The target was a glutaredoxin-like protein of the YruB family, with the sequence: MTESSVQNQASEISTVKVYSTPVCPYCQMAKDFLKKNNIAYQEIDVSKNEQSFQEMVQRSGQMGVPVLDVKGTIVVGFNRRAIAQLLDIQLDL

The starting design was a 93-residue minibinder, with the sequence: NPPGEIDREELRMLVEYLEDLLPQIEFLIREKREDVREVVIKALELFYKYAKNKRLKEILKALIERVKREKSGGSIYLAVKAVRDALEEIANQ

The two are predicted to dock like this:
């Protein structure tokens, strides 16, 4: 089994990062969406790491969570359509 | 910045932060969530943790204490909105 597209998407944690905090409903919705679609992601808790918080603000222009890094593209908030488009996820209409 | 003066850049960031928070509060109320207060307090505490301007931190602390005493999601929304409106007026002077 060496299907590179499956390996790159399912096993590559570095392709999606989620800047979040522990109490954040939209963050949980974003993580649930990624899990439902079998997208591996790295969670970055900005409430415990000032450097990660400053990085999020620099990259997104905002102090609010969630902020997602989807293959180097910043998505502010839980924008389901933008996330799906960047990851080639087919949304149920 | 001189002690007691509001940092204009940080003021603008706080106005935008509160502007982004208000629709999230509306969403939580619409979804009949019982954790609206906790979500709002944690969001305000995040900004408070990383804010540098003493005057803005005092305003945030007062807002956090007000949110703790509000009896409904609606009154929490109005409290946050009142502070956002007041700060936005100052920012536009």
């Amino acid at each position: 089994m060496t299907e590179s597209s499956v390996q790159n998407q399912a096993s590559e944690i570095s392709t999606v990062k989620v800047y979040s905090t522990p109490v954040c409903p939209y963050c949980q919705m974003a993580k649930d969406f990624l899990k439902k679609n079998n997208i591996a992601y790295q969670e970055i808790d900005v409430s415990k790491n000032e450097q990660s918080f400053q990085e999020m603000v620099q990259r997104s222009g905002q102090m609010g969570v969630p902020v997602l890094d989807v293959k180097g593209t910043i998505v502010v908030g839980f924008n389901r359509r933008a996330i799906a488009q960047l990851l080639d996820i087919q949304l149920d209409l | 910045n001189p002690p007691g003066e509001i940092d204009r850049e940080e003021l603008r960031m706080l106005v935008e932060y509160l502007e982004d928070l208000l629709p999230q509060i509306e969403f939580l109320i619409r979804e009949k969530r019982e954790d609206v207060r906790e979500v709002v307090i944690k969001a305000l505490e995040l900004f408070y943790k990383y804010a540098k301007n003493k005057r803005l931190k005092e305003i945030l602390k007062a807002l956090i204490e007000r949110v703790k005493r509000e009896k409904s999601g609606g009154s929490i929304y109005l409290a946050v909105k009142a502070v956002r409106d007041a700060l936005e007026e100052i920012a536009n002077q």

The site included the target's helical residues Pro25, Tyr26, Met29, Glu50 and Phe53, and loops around Thr21 to Cys24 and Gly61 to Pro66. Initially, the binder's first helix lay against target Met63, Gly64, Tyr26 and Met29, while its second ran past target Pro25 and Val23 towards Glu50 and Phe53. All structures and binding outcomes described here were computed, not measured. Edits were made to the binder, each time on the current lead, meaning the best design so far.

## Design 1

With Gln24 to Glu, Phe27 to Asn, Lys42 to Phe and Tyr50 to Met, the binder appeared in the prediction to bind far less tightly. No reliable complex emerged. The edits removed aromatic rings that had rested on target Tyr26 and Met29 (Phe27) and on Glu50 and Phe53 (Tyr50), a plausible cost. The starting design remained the current lead.

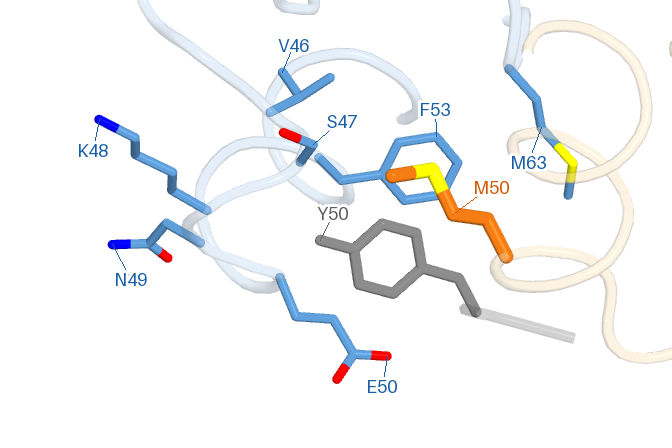
Tyr50 to Met near target Glu50 and Phe53, with the old side chain gray, the new one orange and target residues blue. The close-ups each come from a single predicted structure, whose polar contacts are dashed; the text counts only contacts that most of the models share.

## Design 2

Incorporating Asp20 to Asn, Leu28 to Gly and Ala43 to Asn was predicted to reduce affinity greatly. Leu28 had lain against target Pro25, Asp20 had only grazed target Gln62, and Ala43 had lacked a stable partner. With no dependable placement for the variant, the contacts could not explain the loss, and it was discarded.

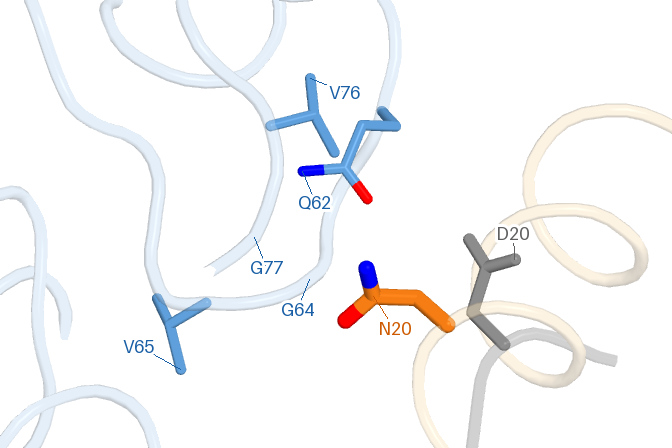
Asp20 to Asn near target Gln62 and Val76.

## Design 3

Once Lys42 to Trp, Phe47 to Glu and Lys49 to His were introduced, the modelled binder bound much more loosely. Its position became uncertain. A bulky ring beside target Val23, a charge beside target Met63, or loss of Lys49's hydrogen bond to the target Ser47 backbone could each have contributed. None was kept.

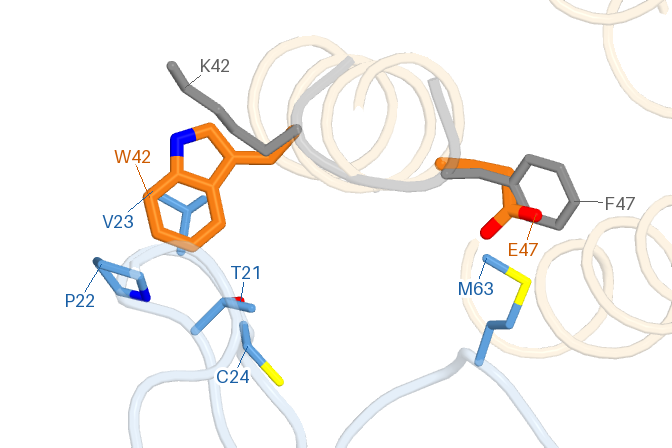
Lys42 to Trp and Phe47 to Glu, overlaid on the earlier pose, near target Val23 and Met63.

## Design 4

For Tyr17 to Thr with Asp20 to Asn, predicted affinity rose sharply. Tyr17 had lain across target Met63 and Gly64; the smaller threonine still touched Met63 and hydrogen-bonded to its backbone. Asn20 formed a hydrogen bond with target Gln62 and reached Val76. Binder Met13, Leu14 and Glu16 also gained contacts with Gln62 or Met63, although Tyr50 lost its bond to the target Val46 backbone.

Shorter or neutral polar side chains may have let the first helix settle against this loop. Asn20 had also appeared in design 2, so it did not guarantee a gain. This design became the current lead.

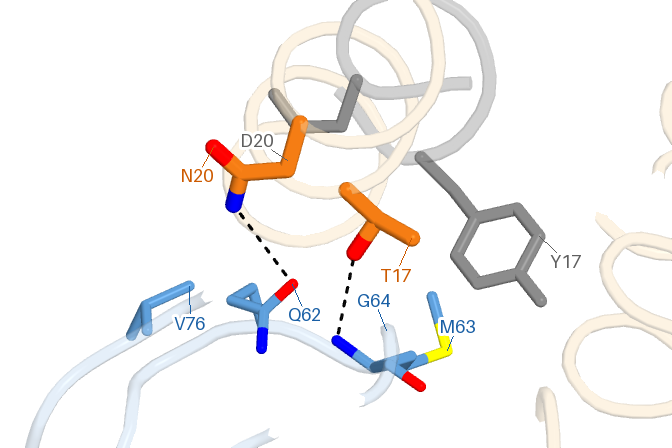
Tyr17 to Thr and Asp20 to Asn beside target Gln62, Met63, Gly64 and Val76.

## Design 5

The combination of Thr17 to Gln, Gln24 to Arg and Phe27 to Ser was computed to be far worse than the current lead. It gave no trustworthy structure and was dropped. The replaced residues had hydrogen-bonded to the backbone of target Met63 (Thr17) and Val65 (Gln24), or covered Tyr26 and Met29 (Phe27), so much of the first helix's support was probably disturbed at once.

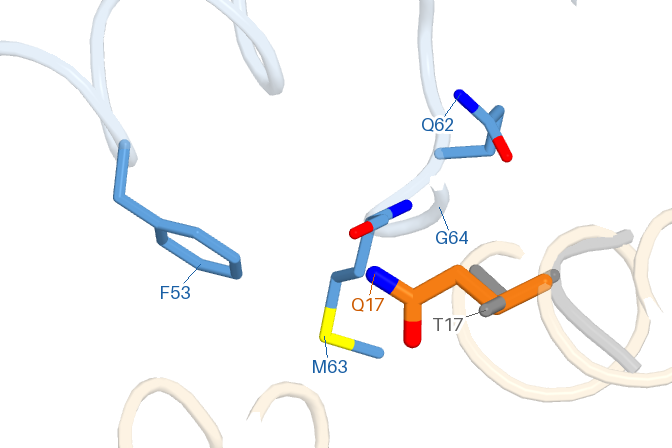
Thr17 to Gln, overlaid on the earlier pose, near target Met63 and Gly64.

## Design 6

All told, the variant with Met13 to Leu, Lys42 to His and Tyr50 to His was predicted to bind more strongly. Leu13 kept methionine's contacts with target Val57, Gln62 and Met63 and added Gly61. Lys42 had simply touched target Val23, whereas His42 also hydrogen-bonded to Thr21. His50 stayed against target Phe53 and turned tyrosine's contact with Glu50 into a hydrogen bond.

Histidine offers a compact ring with polar nitrogens, which may suit these mixed surfaces. Binder Lys49 lost its hydrogen bond and Leu14 its contact, but all three edits were carried forward in the new lead.

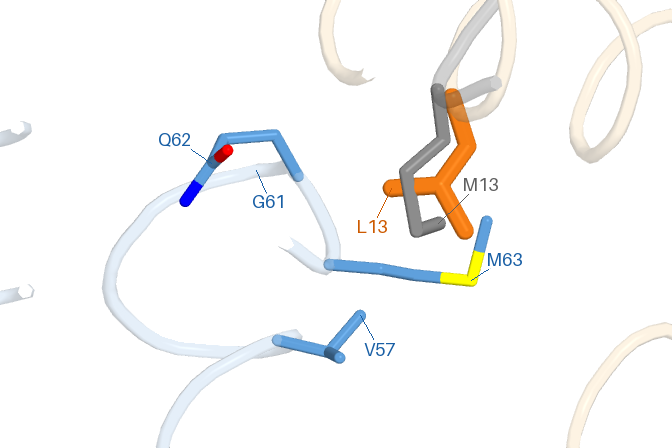
Met13 to Leu beside target Val57, Gly61, Gln62 and Met63.

## Design 7

With Thr17 to Asn, Asn20 to Met, Pro23 to Val and His50 to Phe, predicted binding was far less tight. No convincing complex formed, and the current lead stood. Methionine and phenylalanine could not reproduce the side-chain hydrogen bonds to target Gln62 and Glu50, and Thr17's bond to Met63 was also at risk. Pro23 had only brushed target Tyr26.

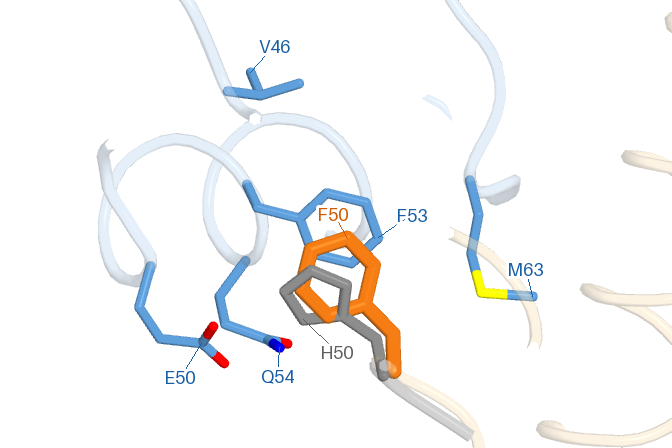
His50 to Phe, overlaid on the earlier pose, near target Glu50 and Phe53.

## Design 8

Incorporating Glu16 to Asn, Leu28 to Gly, Val39 to His and Ala43 to Asn was expected to boost affinity. Asn16 exchanged a contact with target Gln62 for a hydrogen bond to the Gly61 backbone. Gly28 gave up target Pro25, but His39 retained valine's contact with it and added Tyr26. Where alanine had made no lasting contact, Asn43 lay against target Gly64 and Val65 and hydrogen-bonded to the Val65 backbone.

Binder Gln24 gained a backbone hydrogen bond with target Tyr26 and touched Gly77, while Phe27 reached Phe78; Leu13 and Thr17 lost some packing. Gly28 and Asn43 had also appeared in design 2, so their value probably depended on the surrounding residues. All four edits entered the current lead.

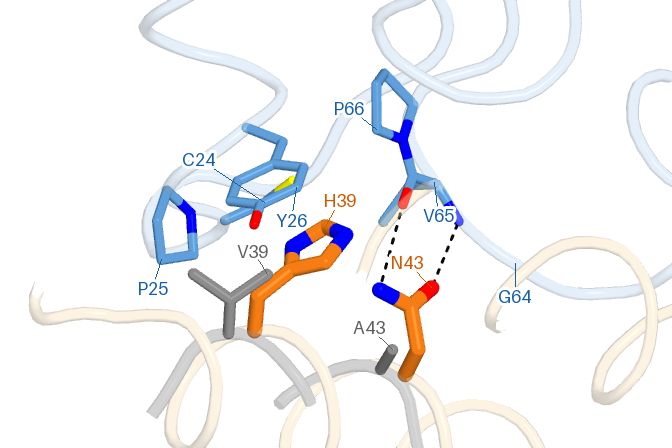
Val39 to His and Ala43 to Asn near target Pro25, Tyr26, Gly64 and Val65, with the old binder overlaid on the new pose.

## Design 9

Once Asn16 to Ser, Glu38 to Ile, His39 to Trp and His50 to Phe were in place, the binder was predicted to bind more loosely. Ser16 preserved the bond to target Gly61, and Trp39 even added one to the Val65 backbone. However, Ile38 drew away from target Pro25, Phe50 could not hydrogen-bond to Glu50, and Asn43 lost its packing on Val65. These losses apparently outweighed the gains, and the edits were not retained.

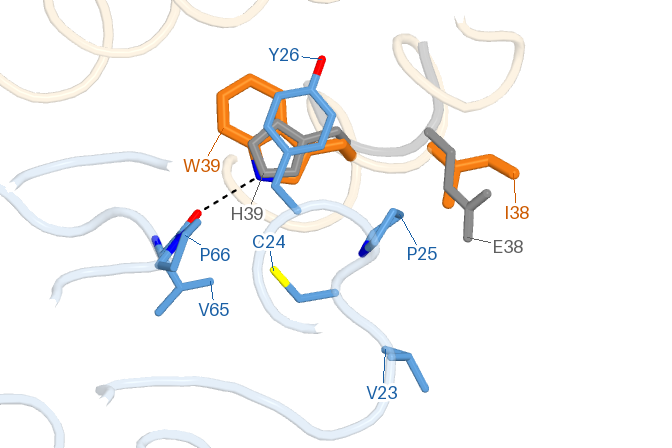
His39 to Trp and Glu38 to Ile near target Pro25, Tyr26 and Val65.

## Design 10

For Gln24 to Ile, Phe27 to Gln, Glu31 to Lys and Phe47 to Leu, predicted affinity fell steeply. Ile24 kept only its packing on target Tyr26, and Gln27 made none of phenylalanine's contacts with Tyr26, Met29 and Phe78. Leu47 still met target Met63, and position 31 had hardly been engaged. Uncovering the hydrophobic patch was a likely cost. The current lead was kept.

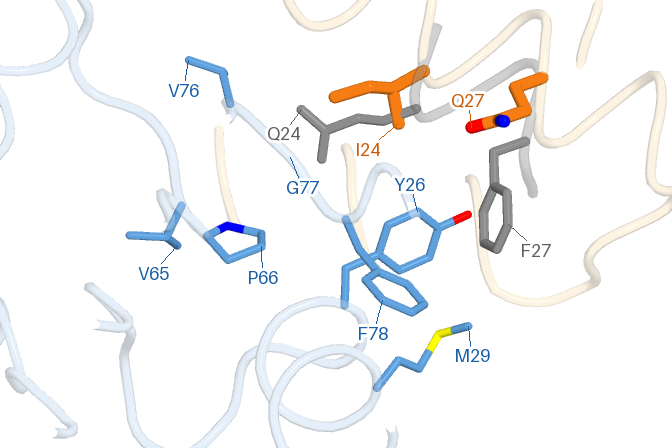
Gln24 to Ile and Phe27 to Gln near target Tyr26, Met29, Gly77 and Phe78.

## Design 11

The set Leu13 to Met, Thr17 to Met, Leu46 to Met and His50 to Tyr was computed to be worse than the current lead. Met46 added a contact with target Thr21, but Met13 lost Gly61. Met17 and Tyr50 still touched the target without the hydrogen bonds to Met63 and Glu50, suggesting that bulk did not substitute for polar pairing. The set was rejected.

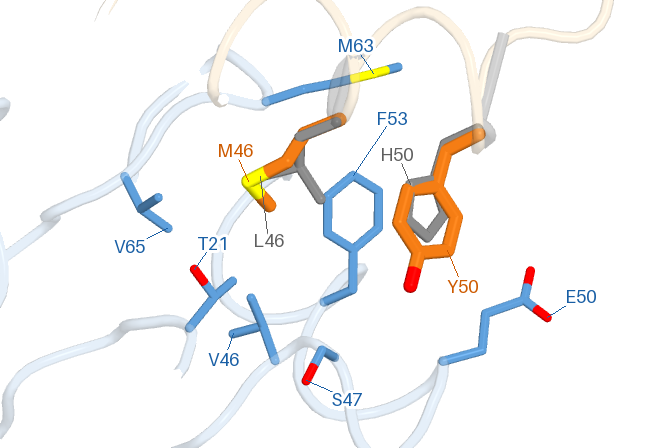
Leu46 to Met and His50 to Tyr near target Thr21, Glu50, Phe53 and Val65.

## Design 12

Overall, the variant with Phe27 to His and Leu46 to Tyr was predicted to bind much more weakly. His27 only skimmed target Tyr26, Met29 and Phe78. Tyr46 gained hydrogen bonds to the backbone of target Val46 and Ser47 but left Val65, and His50 lost its bond to Glu50. The new bonds seemingly could not repay the disturbed fit, and neither edit was kept.

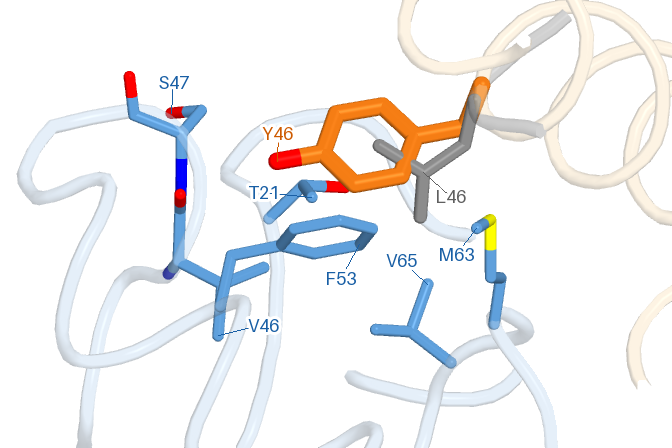
Leu46 to Tyr near target Val46, Ser47, Phe53 and Val65.

## Design 13

With His39 to Ile, His42 to Thr and Leu46 to Tyr, the modelled binder appeared to bind far less tightly. Ile39 maintained contact with target Pro25 and Tyr26, but Thr42 lost the hydrogen bond to Thr21, and Tyr46 again left Val65. Binder Asp35 and Glu38 also came away from target Pro25, suggesting a loosened second helix. The current lead was unchanged.

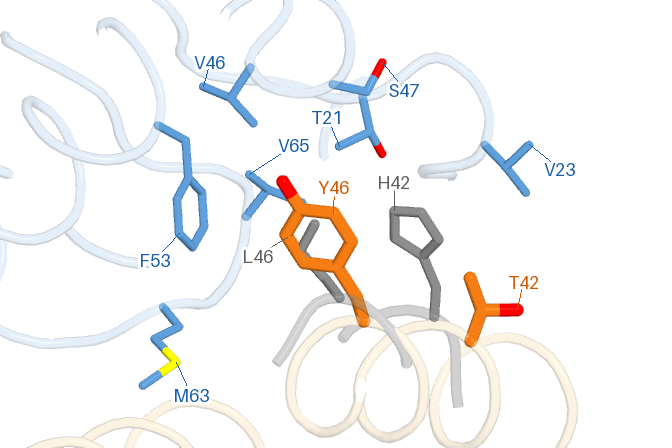
Leu46 to Tyr and His42 to Thr near target Thr21, Val23, Phe53 and Val65.

## Design 14

Incorporating Leu13 to Met, His39 to Tyr, Leu46 to Met and His50 to Tyr was predicted to lower affinity substantially. Met13 traded target Gly61 for Gln62 and Met63, and Met46 again reached Thr21. Tyr39 lost target Pro25, and Tyr50 the bond to Glu50. This discarded variant shared three edits with design 11 and fell further, which cast suspicion on Tyr39, although position 17 also differed.

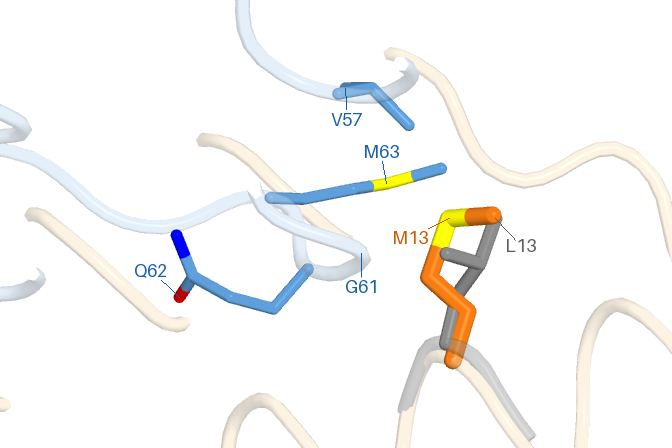
Leu13 to Met beside target Val57, Gly61, Gln62 and Met63.

## Design 15

Once Thr17 to Tyr and His39 to Val were introduced, modelled binding became much looser. The binder could not be placed reliably, and the variant was set aside. Both edits restored starting residues, presumably sacrificing the bond to the target Met63 backbone and histidine's contact with Tyr26.

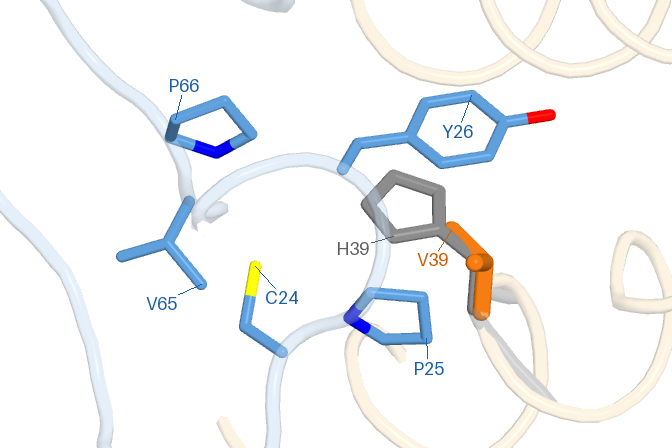
His39 to Val, overlaid on the earlier pose, near target Pro25 and Tyr26.

## Design 16

For Gln24 to Val, His39 to Met, Asn43 to Met and His50 to Leu, predicted affinity dropped markedly. No credible binding mode remained, and none was carried forward. Every edit swapped a polar interface residue for a nonpolar one, probably forfeiting hydrogen bonds such as those to target Val65 and Glu50.

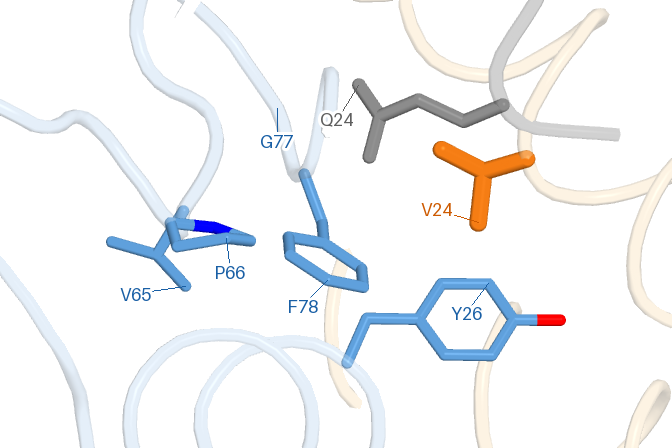
Gln24 to Val near target Tyr26 and Gly77.

## Design 17

The combination of Thr17 to Ser, Gln24 to Val, Leu46 to Ile and His50 to Glu was computed to bind less well than the current lead. Ser17 kept the bond to target Met63, consistent with a small hydroxyl side chain suiting that position. Val24 lost target Gly77 and the bond with Tyr26, and Ile46 lost Val65. The binder's new Glu50 sat near the target's Glu50, where like charges would be expected to repel. The edits were dropped.

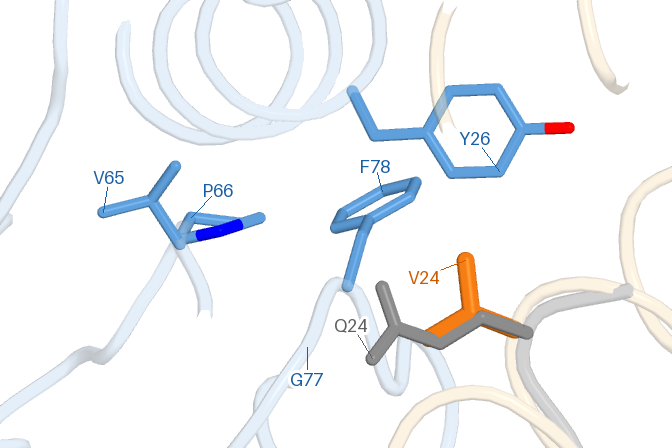
Gln24 to Val beside target Tyr26, Gly77 and Phe78.

## Design 18

On balance, the variant with Phe27 to Leu, Arg33 to Glu and Phe47 to Glu was predicted to bind more weakly. Glu33 and Glu47 retained their contacts with target Met29 and Met63, respectively, but Leu27 lost Tyr26 and Met29 and scarcely reached Phe78. Hydrophobicity without a broad ring may have been insufficient, though the new charges could also have mattered. The current lead stood.

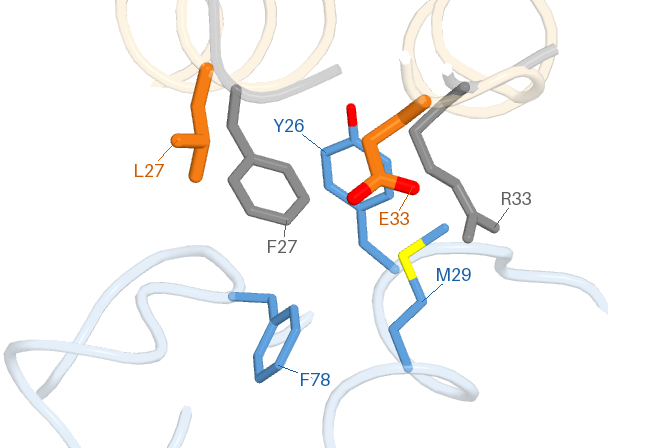
Phe27 to Leu and Arg33 to Glu near target Tyr26, Met29 and Phe78.

## Design 19

With Glu31 to Leu, Glu38 to Leu, His42 to Ile and His50 to Pro, the binder was predicted to bind less tightly. Leu31 found no steady partner, and Leu38 stayed on target Pro25. Ile42 and Pro50 touched target Val23 and Phe53 but lost the hydrogen bonds to Thr21 and Glu50, a likely cost; proline may also have strained the helix. These edits were not adopted.

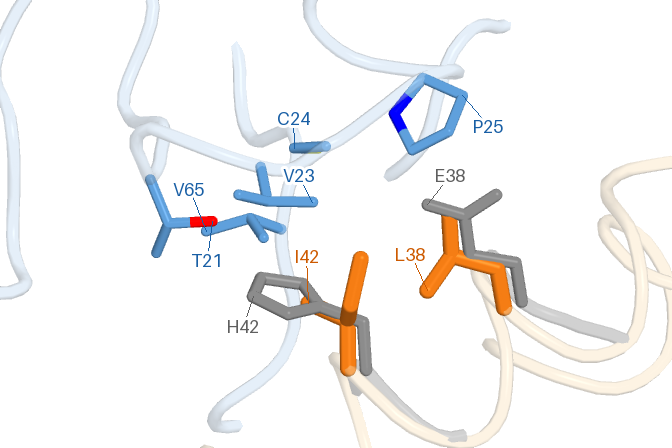
His42 to Ile and Glu38 to Leu near target Thr21, Val23, Cys24 and Pro25.

## What the predictions favored

Design 8, which included the edits of designs 4 and 6, was the best overall. It had a confidently modelled interface and was predicted to bind far better than the starting design.

Its sequence was: NPPGEIDREELRLLVNTLENLLPQIEFGIREKREDVREHVIHNLELFYKHAKNKRLKEILKALIERVKREKSGGSIYLAVKAVRDALEEIANQ

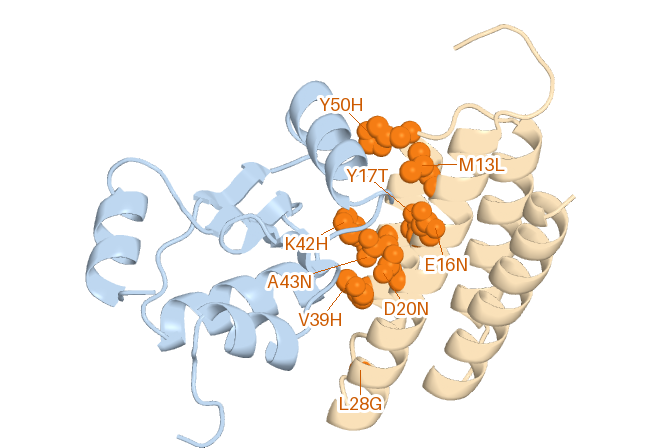
The final complex, with the target pale blue, the binder pale orange and side chains differing from the start as orange spheres.

Because edits always came in groups, individual preferences remained inferences. Along the target's Gly61 to Val65 loop, the predictions favored compact polar side chains able to reach the backbone: binder Asn16, Thr17 and Asn43. Around target Thr21, Pro25 and Glu50, they favored histidines at binder positions 42, 39 and 50, which packed closely and, at 42 and 50, also formed hydrogen bonds.

Elsewhere they favored a broad nonpolar ring, Phe27, over target Tyr26, Met29 and Phe78, with Gln24 beside Tyr26 and Gly77 and Asn20 against Val76. Leu13 on target Val57, Leu46 between Phe53 and Val65, and Phe47 on Met63 supplied further hydrophobic packing. The predictions argued against larger side chains at 17, tyrosine at 46, smaller or polar residues at 27, an acid facing target Glu50, and trading the hydrogen-bonding residues for purely nonpolar ones.